The chemical problem posed by this site on the GTPase HflX of Stieleria varia was one of recognising a largely polar surface. Helices and loops presented acidic and basic side chains alongside exposed backbone, groups that are costly to withdraw from water unless a binder supplies partners for them. All structures and binding effects described here were predicted, and none was measured.

Target sequence: MKVSESDVAGTRCIIAGLVSAKDKDAPQHIDEVEAMLTRLGATVVGRVVQRRGVSSAKKPGGVTKMNAPLRAATIIGAGKVDELAAMASDRQADTVIFVNPLKTSQESRLKEITGCRVLSLG

Starting antibody Fv: VH: QVQLVQSGAEVVKPGASVKVSCKASGYNIKNFYLHWVRQAPGQGLEWIGSIFPKEGEINYAQKFQGRATLTVDTSISTAYMELSRLRSDDTAVYYCTRGGAYPRQNFQVWGKGTTVTVSS VL: DIVMTQTPLSLSVTPGQPASISCKSSQSLVSEYGTNFLSWYLQKPGQSPQSLIYKASNRASGVPDRFSGSGSGTDFTLKISRVEAEDVGVYYCGQTLQPPHTFGSGTKVEIK

Modelled complex:
């Protein structure tokens, strides 16, 4: 999915989401997202990116937790959601760019918590 | 820092219109809900309506539908509230106040108010 | 329209003593996702309103911790643990769950 200039030009954005701690390309991907948003005329004012730990993926006999989101309601954990909301308020953000796919209920919950528009790149 | 600077006091006659301005700084006026709230002398707060320029969304309280007009000129970061067919009970302080980019956010930044006096 | 009822209408408080203000709504202020869209504002003499509490219990930036909000659904309370001279003014509750957004009639807080 693509984000257009009309979606983000003149906005103050926070990049947020969940990435695997094992994904060595995640830092570069987040940098590329920021560069793309900047080219489209957004100001990126912060990042709230949570890294999913590898140890939850190593449960012989109990390995199913690796593939689950950290939270059904928001994808990222409650502490990170609180951090995102605080950053949005402190830095006058109007938009959250979320790097994971969001269900309608997840998007709505994030909007309520942050007070921002929420756009998913996933 | 976010500021809302409102136009000066107005004295108008019954039946006339008034247009109050609200200049925003420290944020992009296009990307947030801006609300108008009035307060008659010695009275409480009354919501008039809201505007969200990015989506072209405008809402009015039913009491003001057809008399109030909310606009924004994004090129000069200025919102306007026009109220027509004024009556003496429209005498009030008129505030602009900024909500969020989500319609249910509270009113965190307030202008200092514009006193409108309707007098014959 | 959601009717907001505040009590008391006025409150005279000895400095350093607690104060409590009630706000009741004619219908639930809880969204389908569990958020209470109830806020409290203070209007000091001669000033515009300022935000104190949002989403029932969250203090706005710069608001002292002697202010606290609580409640859910239709019943909400603002408490001031130790009233100071600078707290004088009119307190309003307001809802932003749905338009038209509505306010209580206000509670005037004075110092004895």
């Amino acid at each position: 999915m693509k984000v257009s200039e009309s979606d983000v030009a003149g906005t103050r954005c926070i990049i947020a989401g969940l990435v695997s701690a094992k994904d060595k390309d995640a830092p570069q991907h987040i940098d590329e997202v920021e560069a793309m948003l900047t080219r489209l005329g957004a100001t990126v004012v912060g990042r709230v990116v949570q890294r999913r730990g590898v140890s939850s993926a190593k449960k012989p006999g109990g390995v199913t937790k690796m593939n689950a989101p950290l939270r059904a309601a928001t994808i990222i954990g409650a502490g990170k959601v609180d951090e995102l909301a605080a950053m949005a308020s402190d830095r006058q953000a109007d938009t959250v760019i979320f790097v994971n796919p969001l269900k309608t209920s997840q998007e709505s919950r994030l909007k309520e918590i942050t007070g921002c528009r929420v756009l998913s790149l996933g | 820092q976010v500021q809302l600077v409102q136009s000066g006091a107005e004295v108008v006659k019954p039946g006339a219109s008034v247009k109050v301005s609200c200049k925003a700084s420290g944020y992009n006026i296009k990307n947030f809900y801006l609300h108008w709230v009035r307060q008659a002398p010695g009275q409480g707060l009354e919501w008039i309506g809201s505007i969200f320029p990015k989506e072209g969304e405008i809402n009015y309280a039913q009491k003001f539908q057809g008399r109030a007009t909310l606009t924004v000129d994004t090129s000069i970061s200025t919102a306007y509230m026009e109220l027509s067919r004024l009556r003496s009970d429209d005498t009030a302080v008129y505030y602009c106040t900024r909500g969020g980019a989500y319609p249910r956010q509270n009113f965190q930044v307030w202008g200092k108010g514009t006193t409108v006096t309707v007098s014959s | 329209d959601i009717v907001m009822t505040q009590t008391p209408l006025s409150l005279s408080v000895t400095p350093g003593q607690p104060a409590s203000i009630s706000c009741k709504s004619s219908q639930s202020l809880v969204s389908e996702y569990g958020t209470n869209f109830l806020s409290w504002y203070l209007q000091k003499p001669g000033q515009s309103p300022q935000s104190l509490i949002y989403k029932a219990s969250n203090r706005a930036s710069g608001v002292p911790d002697r202010f606290s909000g609580s409640g859910s659904g239709t019943d909400f309370t603002l408490k001031i643990s130790r009233v100071e001279a600078e707290d004088v003014g009119v307190y309003y509750c307001g809802q932003t769950l749905q338009p038209p957004h509505t306010f209580g009639s206000g509670t005037k807080v004075e110092i004895k």

Residues were numbered sequentially along each chain; those without a heavy-chain or light-chain label belong to the target. Each mutant was built on and compared with the reference, the best design up to that point.

## Mutant 1

The heavy-chain p.Lys54Tyr/light-chain p.Phe37Tyr mutant was predicted to bind far less tightly than the reference. In CDR-H2, heavy-chain Lys54 had hydrogen-bonded to the Ser6 backbone and lain against Arg117 despite their like charges; in CDR-L1, light-chain Phe37 had rested on Glu112. The mutant could not be placed reliably on the target, so no contacts explained the loss.

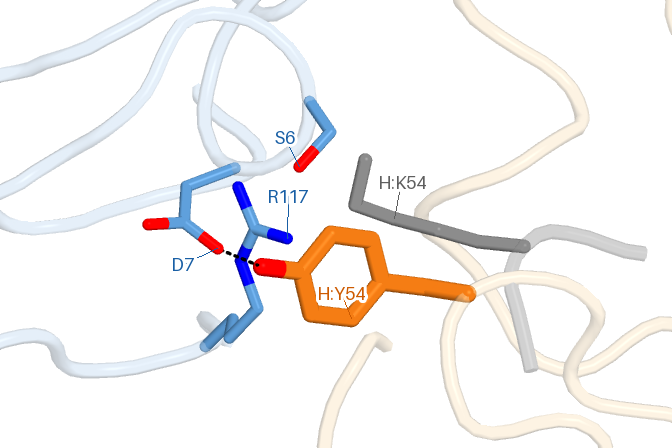
Heavy-chain p.Lys54Tyr near Ser6, Asp7 and Arg117, with the old side chain gray, the new one orange and target residues blue. Dashes in these pictures mark polar contacts in a single prediction; the description keeps to bonds found in a majority of the models.

## Mutant 2

Incorporating heavy-chain p.Gln105Lys sharply reduced predicted affinity. The neutral CDR-H3 glutamine had lain against Gly115. Lysine may have introduced a poorly accommodated charge, but no dependable binding geometry emerged to test this.

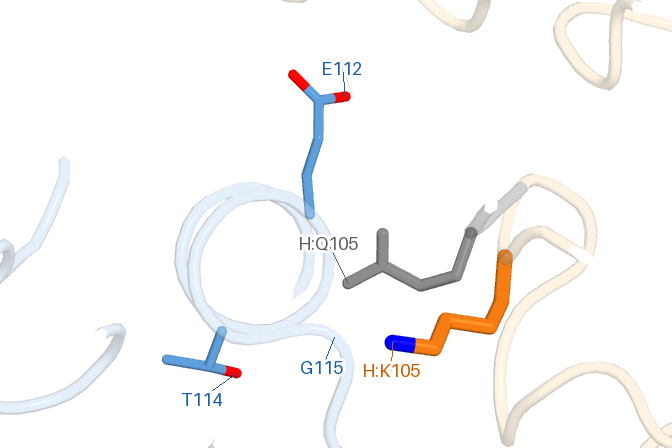
Heavy-chain p.Gln105Lys with Glu112, Thr114 and Gly115.

## Mutant 3

The heavy-chain p.Phe32Leu mutant seemed, in the model, to bind about as strongly as the reference and was not retained. The CDR-H1 ring had packed against Asp94, which leucine only grazed. Some neighbouring contacts with Gly10, Gln92 and Asp94 also lapsed, suggesting that this edge tolerated loosening.

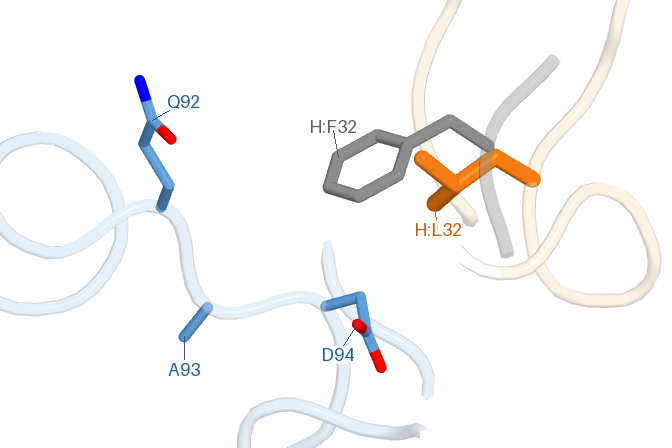
Heavy-chain p.Phe32Leu with Gln92, Ala93 and Asp94.

## Mutant 4

Heavy-chain p.Asn28Thr/p.Phe52Tyr rendered the antibody a more potent predicted binder, and this mutant became the reference. In CDR-H1, threonine gave up the asparagine's hydrogen bond to the Gly10 backbone, keeping only a slight touch. In CDR-H2, tyrosine brushed Arg117, whereas phenylalanine had made no lasting contact. These changes did not account for the gain, and neither mutation could be credited alone.

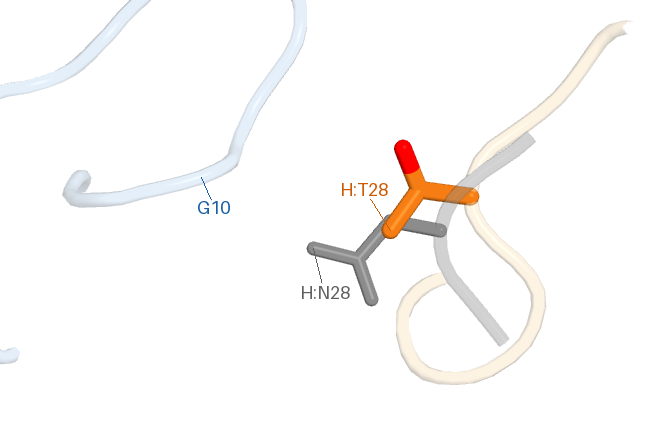
Heavy-chain p.Asn28Thr beside Gly10.

## Mutant 5

Computed affinity after heavy-chain p.Lys54Arg/light-chain p.Asn58Lys stood above that of the reference, and both mutations were carried forward. Heavy-chain Lys54 had retained only its contact with Arg117 in the preceding model. Arginine kept that contact and added hydrogen bonds to the backbone of Ser6 and Ala9, plausibly because its guanidinium group can donate in several directions. Light-chain position 58, in CDR-L2, made no stable contact before or after, although an indirect contribution remained possible.

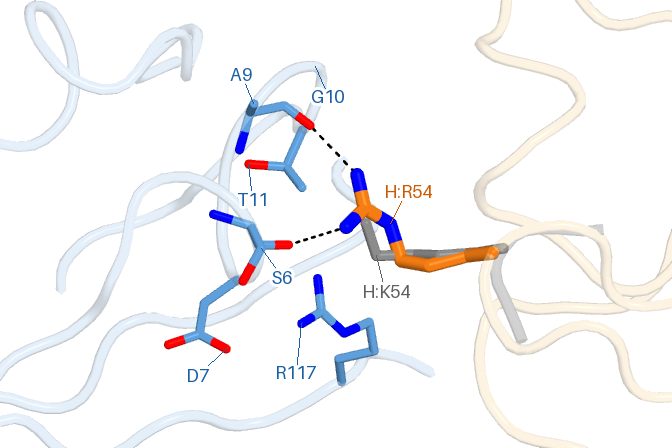
Heavy-chain p.Lys54Arg with Ser6, Ala9, Arg117 and neighbouring residues.

## Mutant 6

The heavy-chain p.Tyr102Phe/light-chain p.Tyr33Trp mutant was expected to bind much less tightly than the reference. In CDR-H3, phenylalanine preserved the packing on Lys111, Glu112 and Gly115 and the backbone bond to Gly115, but lacked the hydroxyl that had bonded to Glu112. In CDR-L1, tryptophan still covered Ser108, Arg109 and Glu112 but lost Ser105. Depriving a carboxylate of a donor was a plausible cost, though the bulkier indole could also have been responsible.

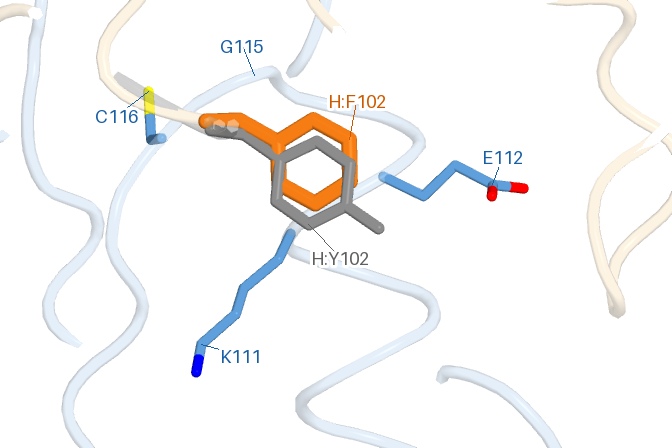
Heavy-chain p.Tyr102Phe with Lys111, Glu112, Gly115 and Cys116.

## Mutant 7

Introducing heavy-chain p.Asn31Ala/light-chain p.Thr35Ser greatly lowered modelled affinity. The CDR-H1 asparagine had bridged the Gly10 backbone and Asp94 through hydrogen bonds, whereas alanine merely rested on Asp94. Heavy-chain Arg54 also lost its bonds to Ser6 and Ala9. Since serine preserved the CDR-L1 threonine's bond to Glu112, the missing amide was the likelier, though unisolated, cause.

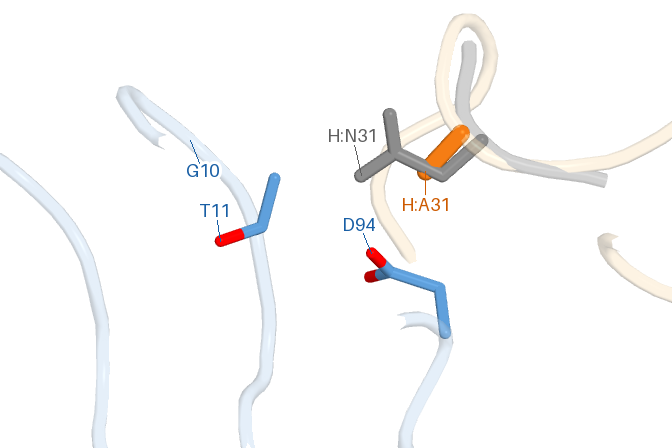
Heavy-chain p.Asn31Ala with Gly10, Thr11 and Asp94.

## Mutant 8

The predictions suggested that the heavy-chain p.Gly26Leu/light-chain p.Phe37Tyr mutant bound less strongly than the reference. The CDR-H1 leucine, like glycine, scarcely reached Gln92, and tyrosine lay on Glu112 as phenylalanine had. Nearby, heavy-chain Tyr102 lost its bond to Glu112 and light-chain Tyr33 its packing on Arg109. New hydrogen bonds, from heavy-chain Gln105 to the Glu112 backbone and light-chain Thr35 to Arg109, apparently did not compensate.

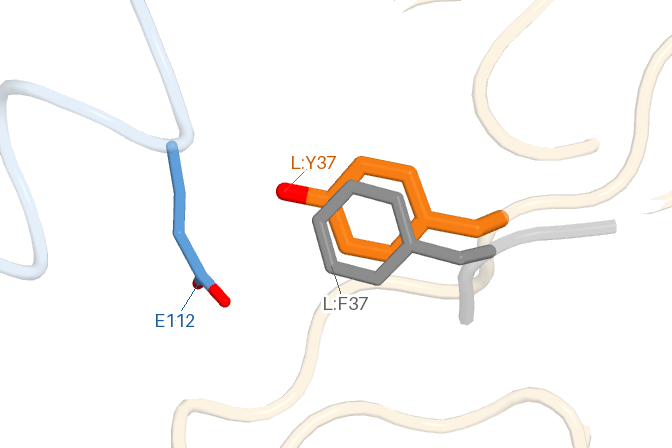
Light-chain p.Phe37Tyr beside Glu112.

## Mutant 9

Heavy-chain p.Arg54Leu/light-chain p.Tyr33Gln made the antibody far less potent in predicted binding. Leucine still met Arg117 but could not donate the hydrogen bonds to Ser6 and Ala9. Glutamine gained a backbone bond to Arg109, yet packed only on Ser108 and Glu112, covering less of the helix than the ring had. Either loss could have outweighed the removal of a like-charge pair.

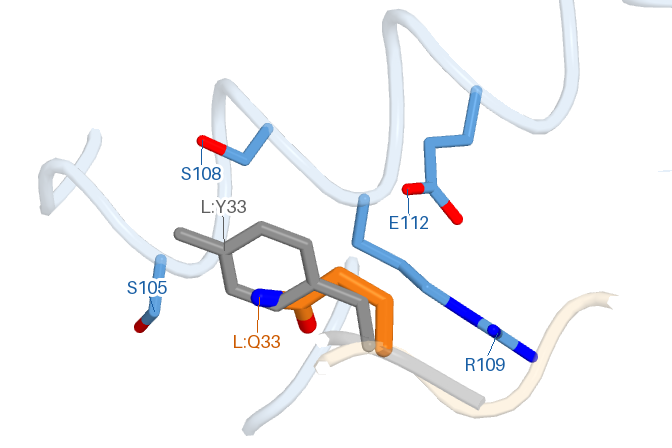
Light-chain p.Tyr33Gln with Ser105, Ser108, Arg109 and Glu112.

## Mutant 10

Predicted affinity after heavy-chain p.Tyr52Glu fell far below that of the reference. Tyrosine had only skimmed Arg117, and glutamate formed neither a salt bridge nor any other persistent contact. Heavy-chain Thr28 engaged Gly10, but heavy-chain Asn31, Arg54 and Ala101 lost contacts with Gly10, Ala9 and Asp94, respectively. The ring may therefore have served mainly to support the surrounding loops.

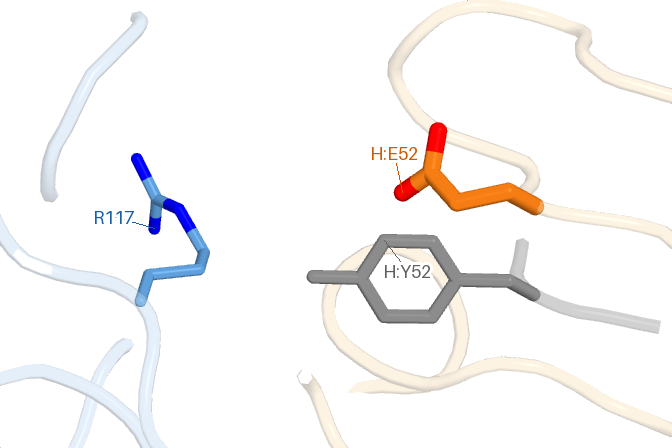
Heavy-chain p.Tyr52Glu near Arg117.

## Mutant 11

The light-chain p.Ser31Arg mutant was computed to bind less tightly than the reference. The CDR-L1 serine had hydrogen-bonded to Glu112, while arginine, despite its complementary charge, found no steady partner. Heavy-chain Tyr102 also lost its bond to Glu112, and light-chain Tyr33 withdrew from Ser108 and Glu112. The long side chain probably disturbed an arrangement suited to a small donor.

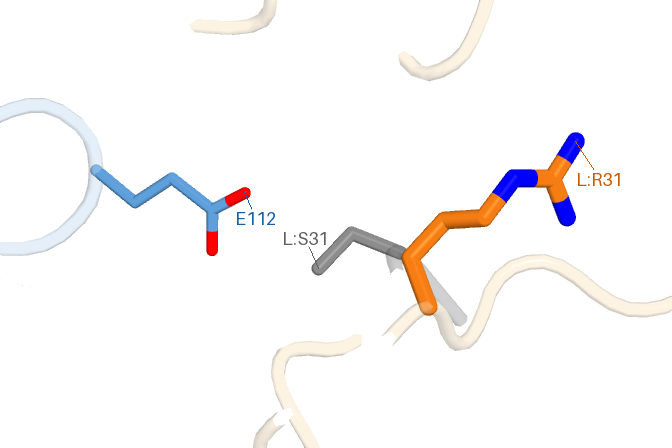
Light-chain p.Ser31Arg near Glu112.

## Mutant 12

Incorporating heavy-chain p.Arg54Met/light-chain p.Tyr33Arg markedly reduced expected affinity. Methionine lost the bonds to Ser6 and Ala9 and hardly reached Arg117. The new light-chain arginine lost Ser105 but retained the other packing, adding hydrogen bonds to Ser108 and, through its own backbone, Arg109; light-chain Thr35 also settled against Glu112. As in mutant 9, the costs of losing the guanidinium and the ring could not be separated.

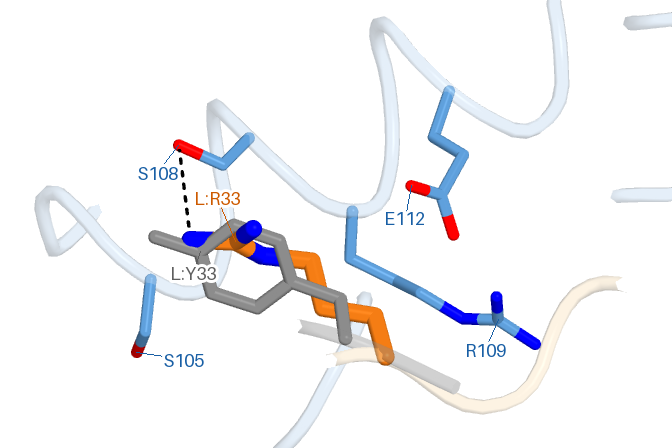
Light-chain p.Tyr33Arg with Ser105, Ser108, Arg109 and Glu112.

## Mutant 13

The heavy-chain p.Gly26Leu/p.Tyr52His mutant appeared in the model to bind less strongly than the reference. The faint contacts of these positions with Gln92 and Arg117, respectively, disappeared. Heavy-chain Thr28 and light-chain Tyr33 and Thr35 gained contacts, but heavy-chain Tyr102 again lost its bond to Glu112, suggesting an indirect effect.

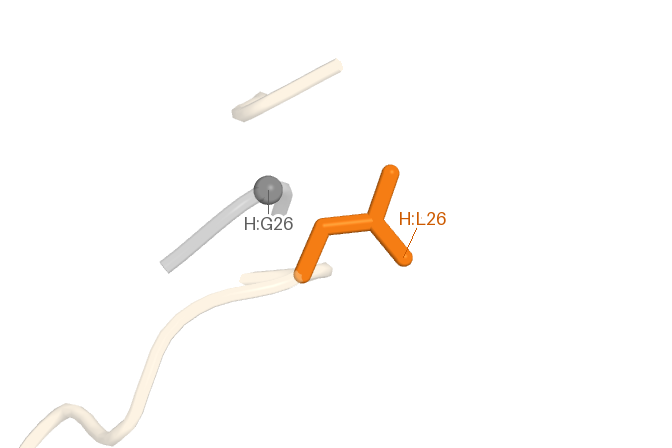
Heavy-chain p.Gly26Leu, with no target residue close enough to be drawn.

## Mutant 14

Light-chain p.Phe37Ile left the antibody a less potent predicted binder. Isoleucine made only glancing contact with Glu112, while light-chain Tyr33 lost Ser105 and heavy-chain Arg54 its bond to Ala9. A flat ring presumably covered the glutamate better than a branched side chain.

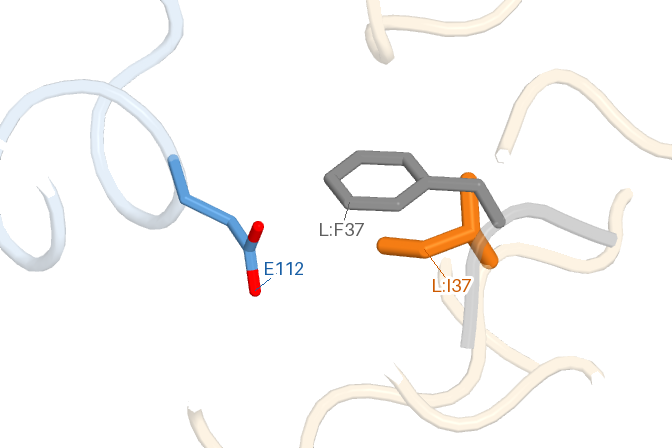
Light-chain p.Phe37Ile beside Glu112.

## Mutant 15

Modelled affinity after heavy-chain p.Gly100Ala stood above that of the reference, and the mutation was kept. Alanine turned a marginal CDR-H3 contact with Gly115 into definite packing. Heavy-chain Gln105 left Gly115, while light-chain Thr35 gained packing on Glu112. The methyl group probably filled space beside a target residue lacking a side chain, and may also have stiffened the loop.

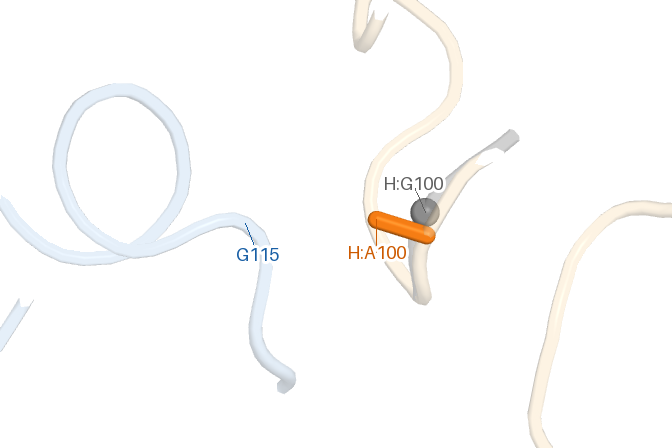
Heavy-chain p.Gly100Ala beside Gly115.

## Requirements of the site

Mutant 15 was the best design overall, combining heavy-chain p.Asn28Thr/p.Phe52Tyr/p.Lys54Arg/p.Gly100Ala with light-chain p.Asn58Lys. It was predicted to bind far better than the starting antibody, with a confidently modelled interface.

Final Fv: VH: QVQLVQSGAEVVKPGASVKVSCKASGYTIKNFYLHWVRQAPGQGLEWIGSIYPREGEINYAQKFQGRATLTVDTSISTAYMELSRLRSDDTAVYYCTRGAAYPRQNFQVWGKGTTVTVSS VL: DIVMTQTPLSLSVTPGQPASISCKSSQSLVSEYGTNFLSWYLQKPGQSPQSLIYKASKRASGVPDRFSGSGSGTDFTLKISRVEAEDVGVYYCGQTLQPPHTFGSGTKVEIK

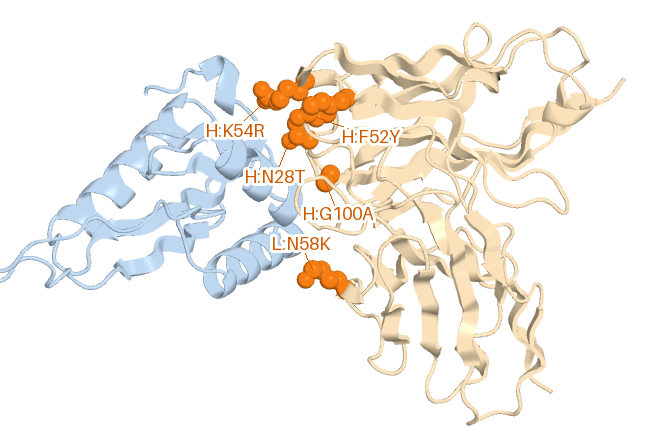
The final complex, with the target pale blue, the binder pale orange and side chains differing from the start shown as orange spheres.

The predictions favored surrounding Glu112 with hydrogen-bond donors from heavy-chain Tyr102 and light-chain Ser31 and Thr35, a salt bridge from heavy-chain Arg104, and the rings of light-chain Tyr33 and Phe37. At Gly115 they favored close approach by small side chains, heavy-chain Ala100 and Ala101, with backbone bonds from heavy-chain Ala101 and Tyr102. Across the adjoining surface, the preferred design had an amide at heavy-chain position 31 bridging Gly10 and Asp94, arginine at 54 reaching the Ser6 backbone, and tyrosine at 52. Several of these preferences rested on paired mutations, and heavy-chain Ala101 and Arg104 were never varied.

The predictions disfavored adding charge merely because an opposite charge lay nearby, as at heavy-chain 52 and light-chain 31, and also disfavored lysine at heavy-chain 105 and isoleucine at light-chain 37. Mutants that replaced the basic residue at heavy-chain 54 with a neutral one, or altered light-chain Tyr33, all fared poorly, although always with a second mutation present. Overall, the predictions favored preserving the polar network and tightening the fit around it with conservative changes.